The target is a PRC-barrel domain-containing protein from Gammaproteobacteria.

Target sequence: MQHNEKWRLQDLLGKAILNNRHQLLGHIVDVEIVPDDGRINFVELQIDDAKPARSVFVPWTQISVDIAGSKLTAPFGLRFLRSISQPRD

Starting nanobody, numbered sequentially along the chain: QVQLQESGGGLVQAGGSLRLSCAKSGRRAFIYEVGWFRQAPGKEREFVAAINLLDESTNYADSVKGRFTILRDKGMNTAYLQMNSLEPEDTAVYYCAAKSMNGNGVLEWDFWGQGTQVTVSS

Computed backbone of the complex, before any changes:
Amino acid sequence: MQHNEKWRLQDLLGKAILNNRHQLLGHIVDVEIVPDDGRINFVELQIDDAKPARSVFVPWTQISVDIAGSKLTAPFGLRFLRSISQPRD
Amino acid sequence: QVQLQESGGGLVQAGGSLRLSCAKSGRRAFIYEVGWFRQAPGKEREFVAAINLLDESTNYADSVKGRFTILRDKGMNTAYLQMNSLEPEDTAVYYCAAKSMNGNGVLEWDFWGQGTQVTVSS
């Protein structure tokens, strides 16, 4: 159990995700929830401001919460995420 | 929903070449690897080749090393299997597969195409 803070879904949308080198990977634009238990399965991370913007679905289990900075981190490089990203619909 | 579609299979003479393509559509997955498997009649499905999307490293079954090459086209969401120096023993249904990380962080070959027949005649 990493923290006791509670987030509303509205609070999660728009949050930045950084990597372990403090580079901005993108912002959360959608969340996939498993209805049976309410857990987060994936977040959709928007990685640029193109039109249409590009995004990638990232497993929640790969995302760590930095309580001190109220930041989310994931262990991926920008180049990798861009290489697997697709335009949003 | 991710879907995979193979193309490029067919009939070819021994010593010939063939290129298989695998097109990916859909967005709701974290795809870590793309690869090819094959299944000959009466045999179990076997691994052929894969490419890791993180670092672009490749892996091949011993039976195809030096003859087959896996490639990907980043901008077109397409992977290829270039098959050279084909032998009758390469005759099989070839399946494209994608290894994804599911929501629990487990890596599995979760997505499969329907397969494309490759037949190598003597």

Every structure and outcome here is a computed view of the interface, not a laboratory measurement.

Leucine in place of the binder's Met101 appears neutral for predicted binding. Both hydrophobic side chains rest against target Pro59 and Gln62 from this CDR3 position, so the starting design remains the baseline.

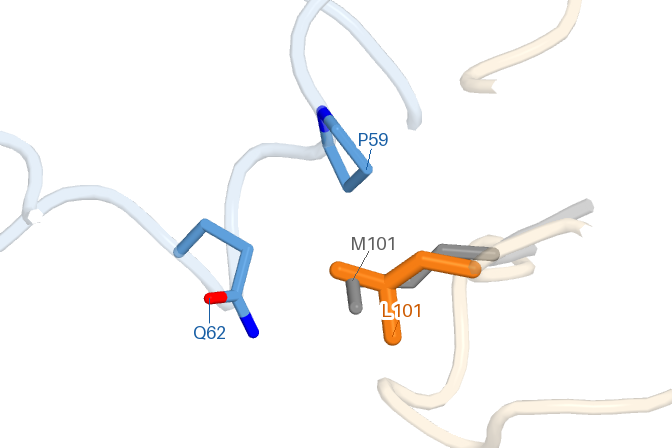
Leucine at 101 beside Pro59 and Gln62, with the old side chain gray, the new one orange and target residues blue. Here and below, any dashes link polar atoms that lie close in one sampled model; the text counts only contacts that most of the models share.

Leucine in place of Met101, together with tyrosine in place of Asn104, is a predicted gain for binding. Asn104 only grazes target Arg39 and Thr61, whereas the longer tyrosine lies against Arg39 and hydrogen-bonds to it. Leu101 keeps Gln62 but loses Pro59, and binder Phe30 loses target Val58. New hydrogen bonds join binder Arg72 to target Ser83, and the backbone of binder Asn102 to target Thr61. Since leucine alone is neutral, tyrosine probably supplies the gain. This mutant becomes the baseline.

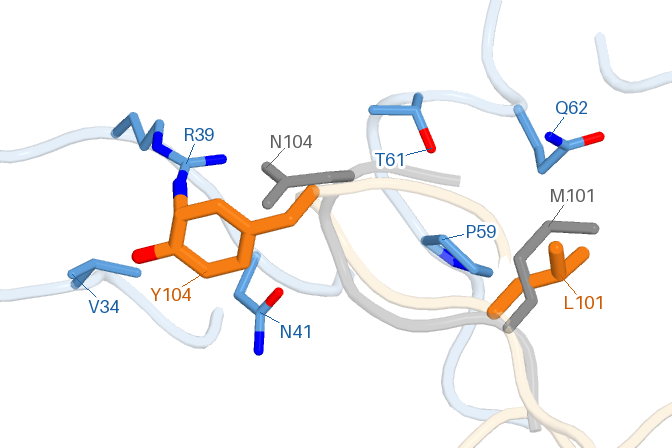
Leu101 and Tyr104 near target Arg39, Pro59, Thr61 and Gln62.

Alanine in place of Arg28, tyrosine in place of Leu53 and lysine in place of Gly103 give a large loss of predicted affinity. No binding arrangement is modelled reliably, so only the old contacts offer clues. Arg28, in CDR1, forms a salt bridge with target Glu32 and lies against target Phe57, and alanine is too short for either role. The other substitutions add bulk near the interface and may contribute.

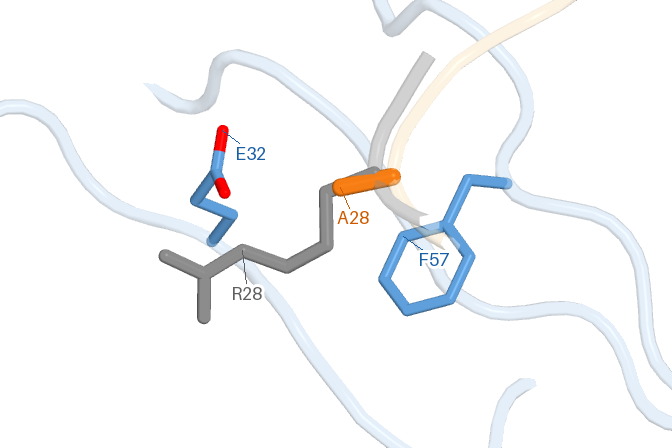
Alanine at 28 with target Glu32 and Phe57.

Relative to the baseline, glutamine in place of Ala29 and phenylalanine in place of Asn102 make a much poorer predicted binder. Ala29 just brushes target Phe42 and Phe57, while Asn102 bonds to target Thr61 through its backbone. Larger side chains may not fit, but the mutant's placement is too uncertain to tell.

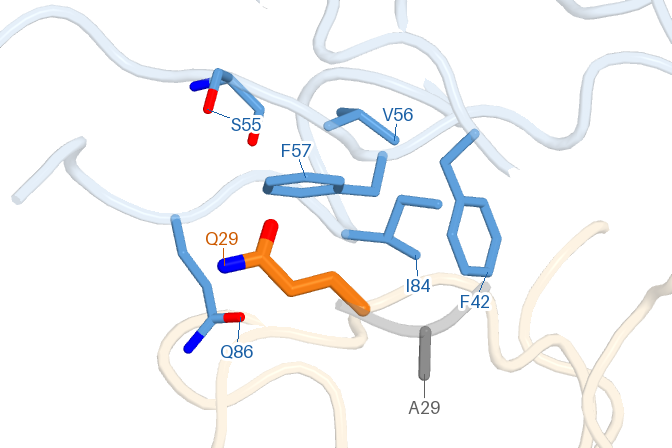
Glutamine at 29, laid onto the baseline pose, near target Phe42 and Phe57.

The model suggests that histidine in place of Arg27, proline in place of Arg28 and histidine in place of Leu54 leave affinity lower than before. Arg27 normally pairs with target Glu44, hydrogen-bonds to Ser55 and the Pro87 backbone, and rests on Phe57. The mutant has no dependable pose, plausibly because both CDR1 arginines are gone, though it also alters a hydrophobic contact with target Phe76 and Phe80.

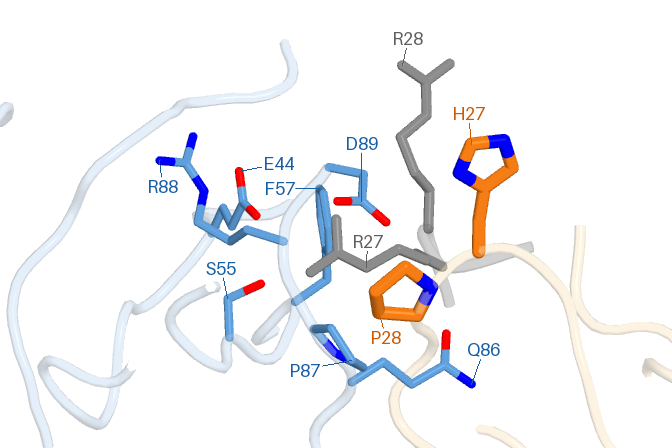
His27 and Pro28 near target Glu44, Ser55, Phe57 and Pro87.

With methionine in place of Leu53, glycine in place of Leu54 and glutamate in place of Leu101, predicted binding deteriorates sharply. The interface is unresolved. Glycine removes the CDR2 side chain that covers target Phe76 and Phe80, and glutamate puts a charge where leucine meets target Gln62. Either could be costly.

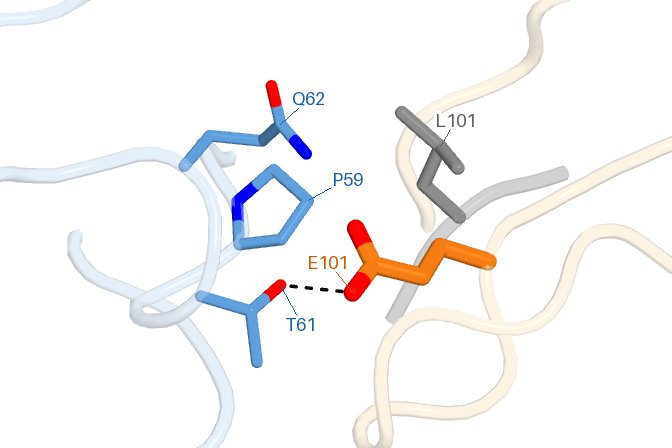
Glutamate at 101 with target Pro59, Thr61 and Gln62.

Isoleucine in place of Phe30 and valine in place of Leu53 appear to compromise predicted binding severely. Phe30, in CDR1, sits among target Val56, Pro59, Phe76, Phe80 and Ile84, whereas Leu53 only skims the last two. The mutant cannot be placed with confidence, perhaps because isoleucine fills this hydrophobic patch less well than a broad ring.

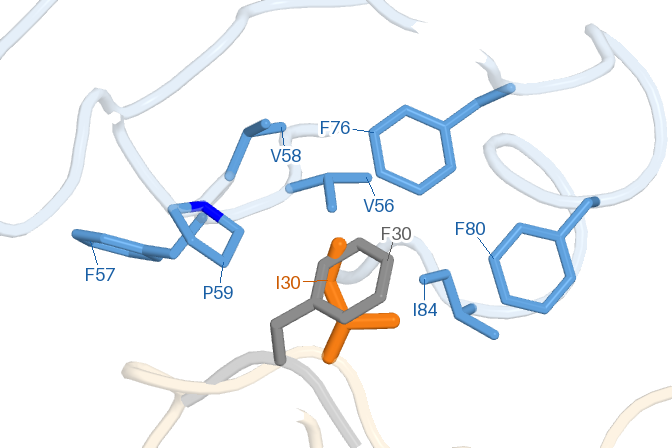
Isoleucine at 30 among target Val56, Pro59, Phe76, Phe80 and Ile84.

The combination of asparagine in place of Gly26, glutamine in place of Leu53 and histidine in place of Tyr104 is a large predicted loss for binding. No clear pose emerges. Histidine may not reproduce tyrosine's hold on target Arg39, glutamine brings polarity to a hydrophobic edge, and asparagine adds a side chain beside target Gln86.

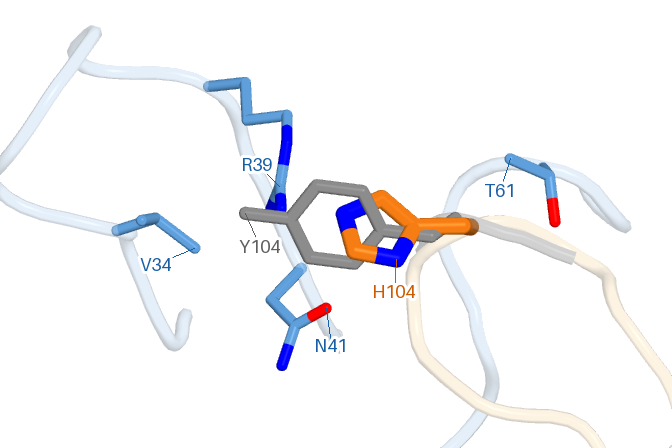
Histidine at 104 near target Arg39, Asn41 and Thr61.

Isoleucine in place of both Phe30 and Leu53 gives a steep fall in predicted affinity, again without a settled interface. Position 53 keeps its size and hydrophobicity this time, which strengthens the suspicion that the missing ring at 30 matters.

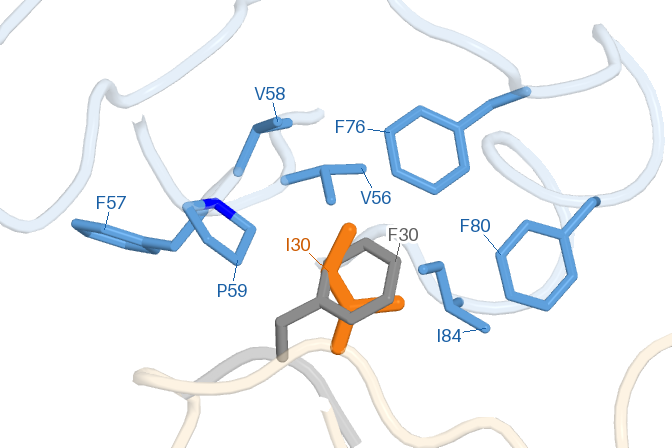
Isoleucine at 30 near target Val56, Pro59, Phe76 and Phe80.

Histidine in place of Arg28, phenylalanine in place of Ala29 and serine in place of Gly103 make the nanobody a far poorer predicted binder than the baseline. Its position is uncertain. Mostly uncharged histidine is unlikely to preserve the salt bridge to target Glu32. Phenylalanine may crowd target Phe42, and serine may disturb the backbone bond from position 103 to target Asn41.

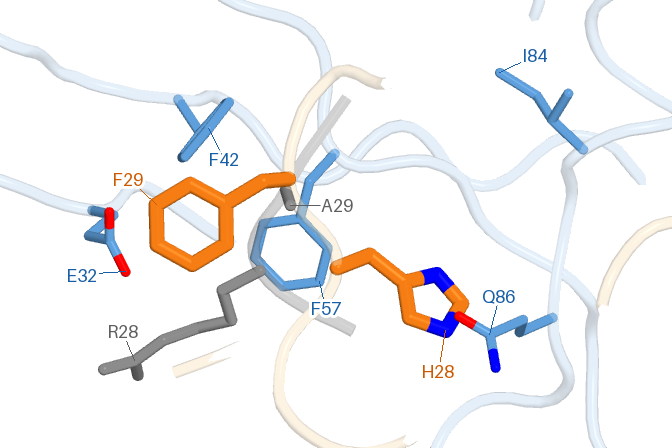
His28 and Phe29, laid onto the baseline pose, near target Glu32, Phe42 and Phe57.

The model suggests that leucine in place of Arg28 leaves affinity far lower than before. This substitution alone is enough to leave the complex unresolved. Leucine could in principle touch target Phe57 but cannot pair with target Glu32, so arginine's charge and reach seem essential.

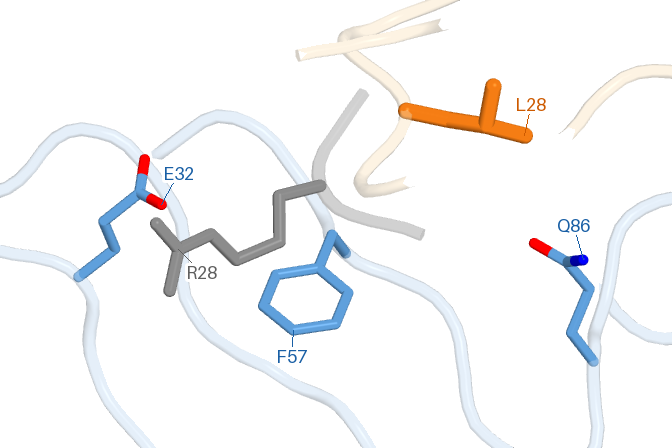
Leucine at 28, laid onto the baseline pose, with target Glu32, Phe57 and Gln86.

With isoleucine in place of both Phe30 and Leu53, and tryptophan in place of Tyr104, predicted binding deteriorates greatly. No reliable pose is found. Tryptophan lacks tyrosine's hydroxyl for target Arg39, but the isoleucine pair already fares badly, so little can be learned about position 104.

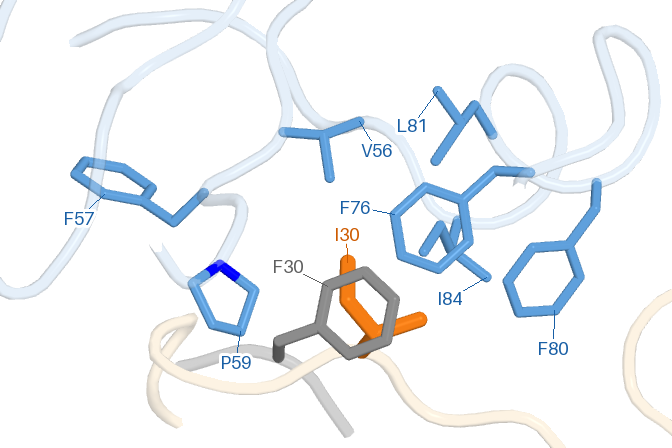
Isoleucine at 30 near target Phe76, Phe80, Leu81 and Ile84.

Glutamine in place of Gly26 and leucine in place of Phe30 appear to weaken predicted binding greatly. The fit is again indeterminate. Leucine may be no better than isoleucine at spanning the target's hydrophobic patch, although losing the flexible glycine near target Gln86 could also be responsible.

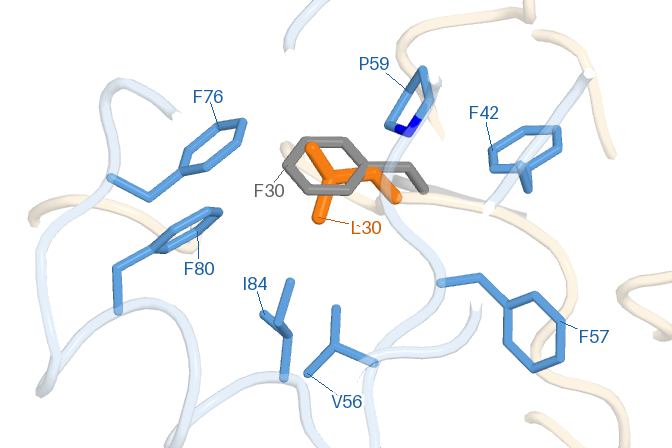
Leucine at 30 among target Val56, Pro59, Phe76, Phe80 and Ile84.

Alanine in place of Gly26, tyrosine in place of Gly103 and threonine in place of Tyr104 are together a heavy predicted loss for binding. The model settles on no pose. Threonine is probably too short to engage target Arg39 as tyrosine does, and replacing the glycines may strain both loops.

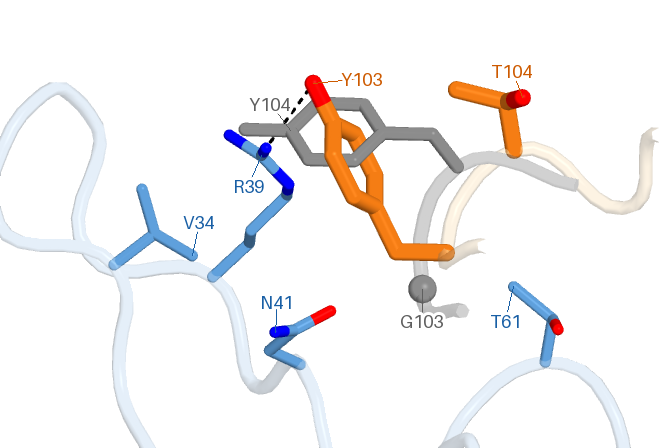
Tyr103 and Thr104 near target Arg39, Asn41 and Thr61.

Lysine in place of Arg27, glutamate in place of Arg28 and serine in place of Leu54 produce a large drop in predicted affinity, with no trustworthy interface. Lysine keeps the charge but offers fewer hydrogen bonds. Glutamate would be expected to repel target Glu32, and serine gives little cover to target Phe76 and Phe80.

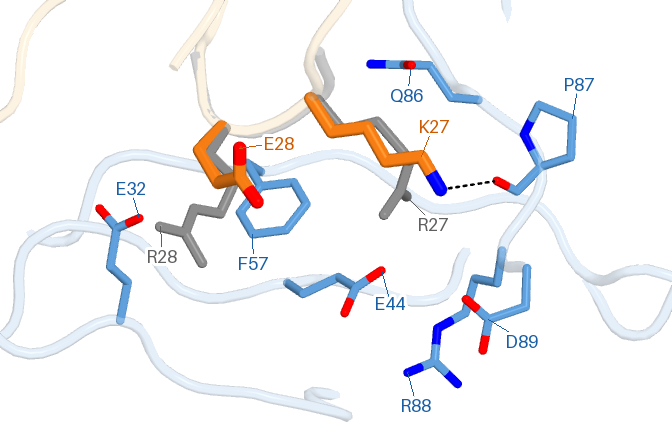
Lys27 and Glu28 near target Glu32, Glu44 and Phe57.

Against the baseline, serine in place of Arg28 and histidine in place of Tyr104 yield a much poorer predicted binder. The pose is doubtful. Like every replacement tried at 28, serine gives up the positive charge facing target Glu32, and this may mask any effect of histidine near target Arg39.

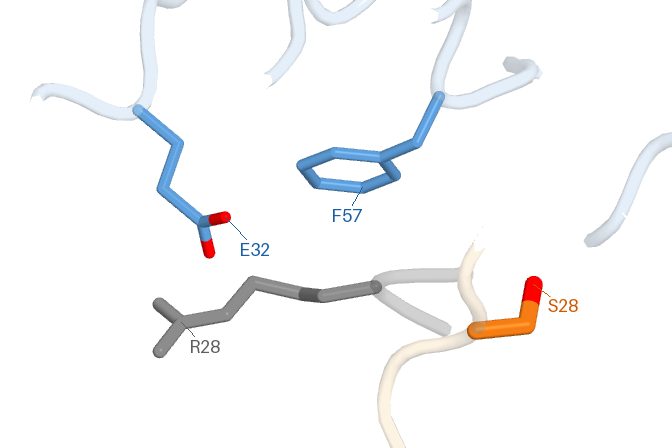
Serine at 28, laid onto the baseline pose, with target Glu32 and Phe57.

The model suggests that leucine in place of the binder's Tyr32 leaves affinity higher than before. The CDR1 tyrosine has no lasting target contact, but leucine settles against target Phe80, and binder Phe30 regains target Val58. Tighter hydrophobic packing apparently outweighs the loss of backbone hydrogen bonds from binder Asn102 and Gly103 to target Thr61 and Asn41. This mutant becomes the baseline.

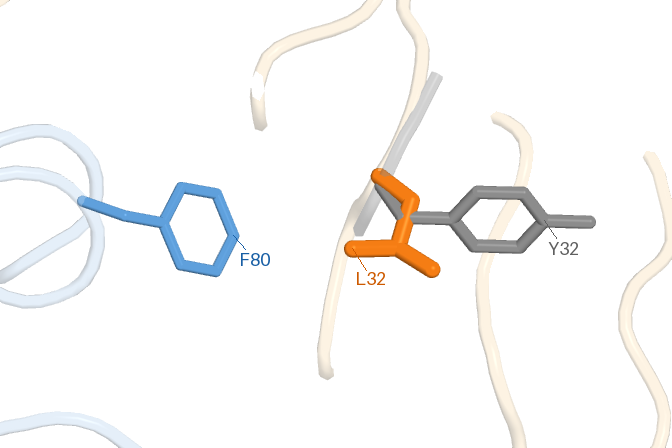
Leucine at 32 with target Phe80.

With tyrosine in place of Gly105, predicted binding deteriorates. The CDR3 glycine lightly touches target Thr61, while tyrosine finds no steady partner. Binder Arg27 gains a bond to the target's Ser55 backbone and binder Asn77 engages target Ile84, so the contacts do not explain the decline. The loop may need glycine's flexibility, and the baseline keeps it.

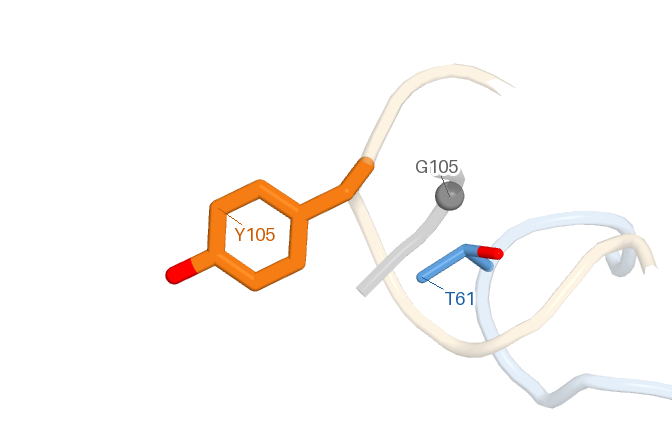
Tyrosine at 105 with target Thr61.

Methionine in place of Leu54, isoleucine in place of Leu107 and glutamine in place of Glu108 appear to boost predicted binding. Methionine preserves the contact with target Phe80, while CDR3 positions 107 and 108 have no steady target contact before or after. The backbone of binder Gly26 gains a hydrogen bond to target Gln86, and binder Arg27 loses its bond to the target's Pro87 backbone. These shifts do not clearly explain the gain or single out a substitution. All three are carried forward.

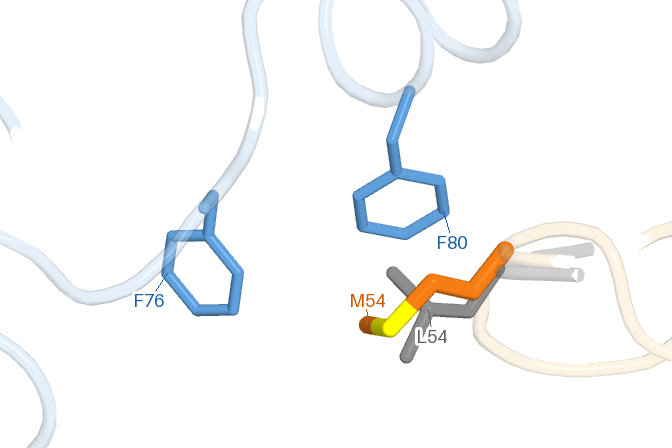
Methionine at 54 with target Phe76 and Phe80.

This mutant is the best design overall, carrying Leu32, Met54, Leu101, Tyr104, Ile107 and Gln108. It is predicted to bind far better than the starting nanobody, and its interface is modelled with moderate confidence.

Final sequence: QVQLQESGGGLVQAGGSLRLSCAKSGRRAFILEVGWFRQAPGKEREFVAAINLMDESTNYADSVKGRFTILRDKGMNTAYLQMNSLEPEDTAVYYCAAKSLNGYGVIQWDFWGQGTQVTVSS

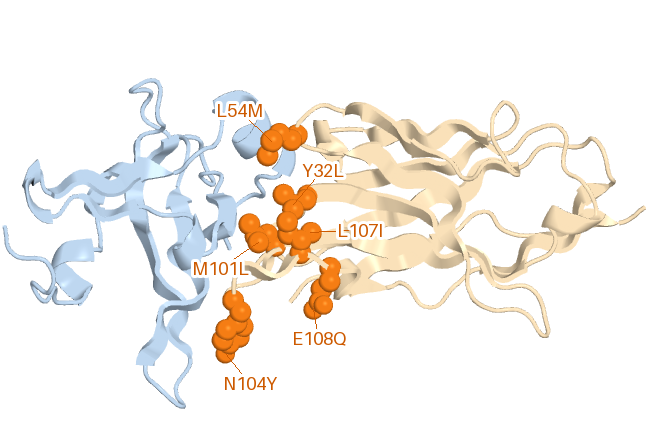
The final complex, with the target pale blue, the binder pale orange and the side chains that differ from the start as orange spheres.

For this target, the predictions favor arginine at binder positions 27 and 28, pairing with target Glu44 and Glu32 and resting on Phe57. The evidence is firmest at 28. They favor phenylalanine at 30 on the hydrophobic patch formed by target Val56, Val58, Pro59, Phe76, Phe80, Leu81 and Ile84, with aliphatic side chains at binder positions 53 and 54 beside it. Leucine is preferred to tyrosine at 32, although its contact with target Phe80 does not persist in the final model. In CDR3, leucine or methionine suits 101, and tyrosine at 104 offers both a ring and a hydrogen bond to target Arg39. Framework Arg72 adds a bond to target Ser83.

The predictions argue against removing the charge at 28 or putting a bulky ring at 105. They also disfavor aliphatic residues at 30, polar residues or glycine at 54, and larger side chains at 26, 29 and 103, though these are tested only alongside other substitutions.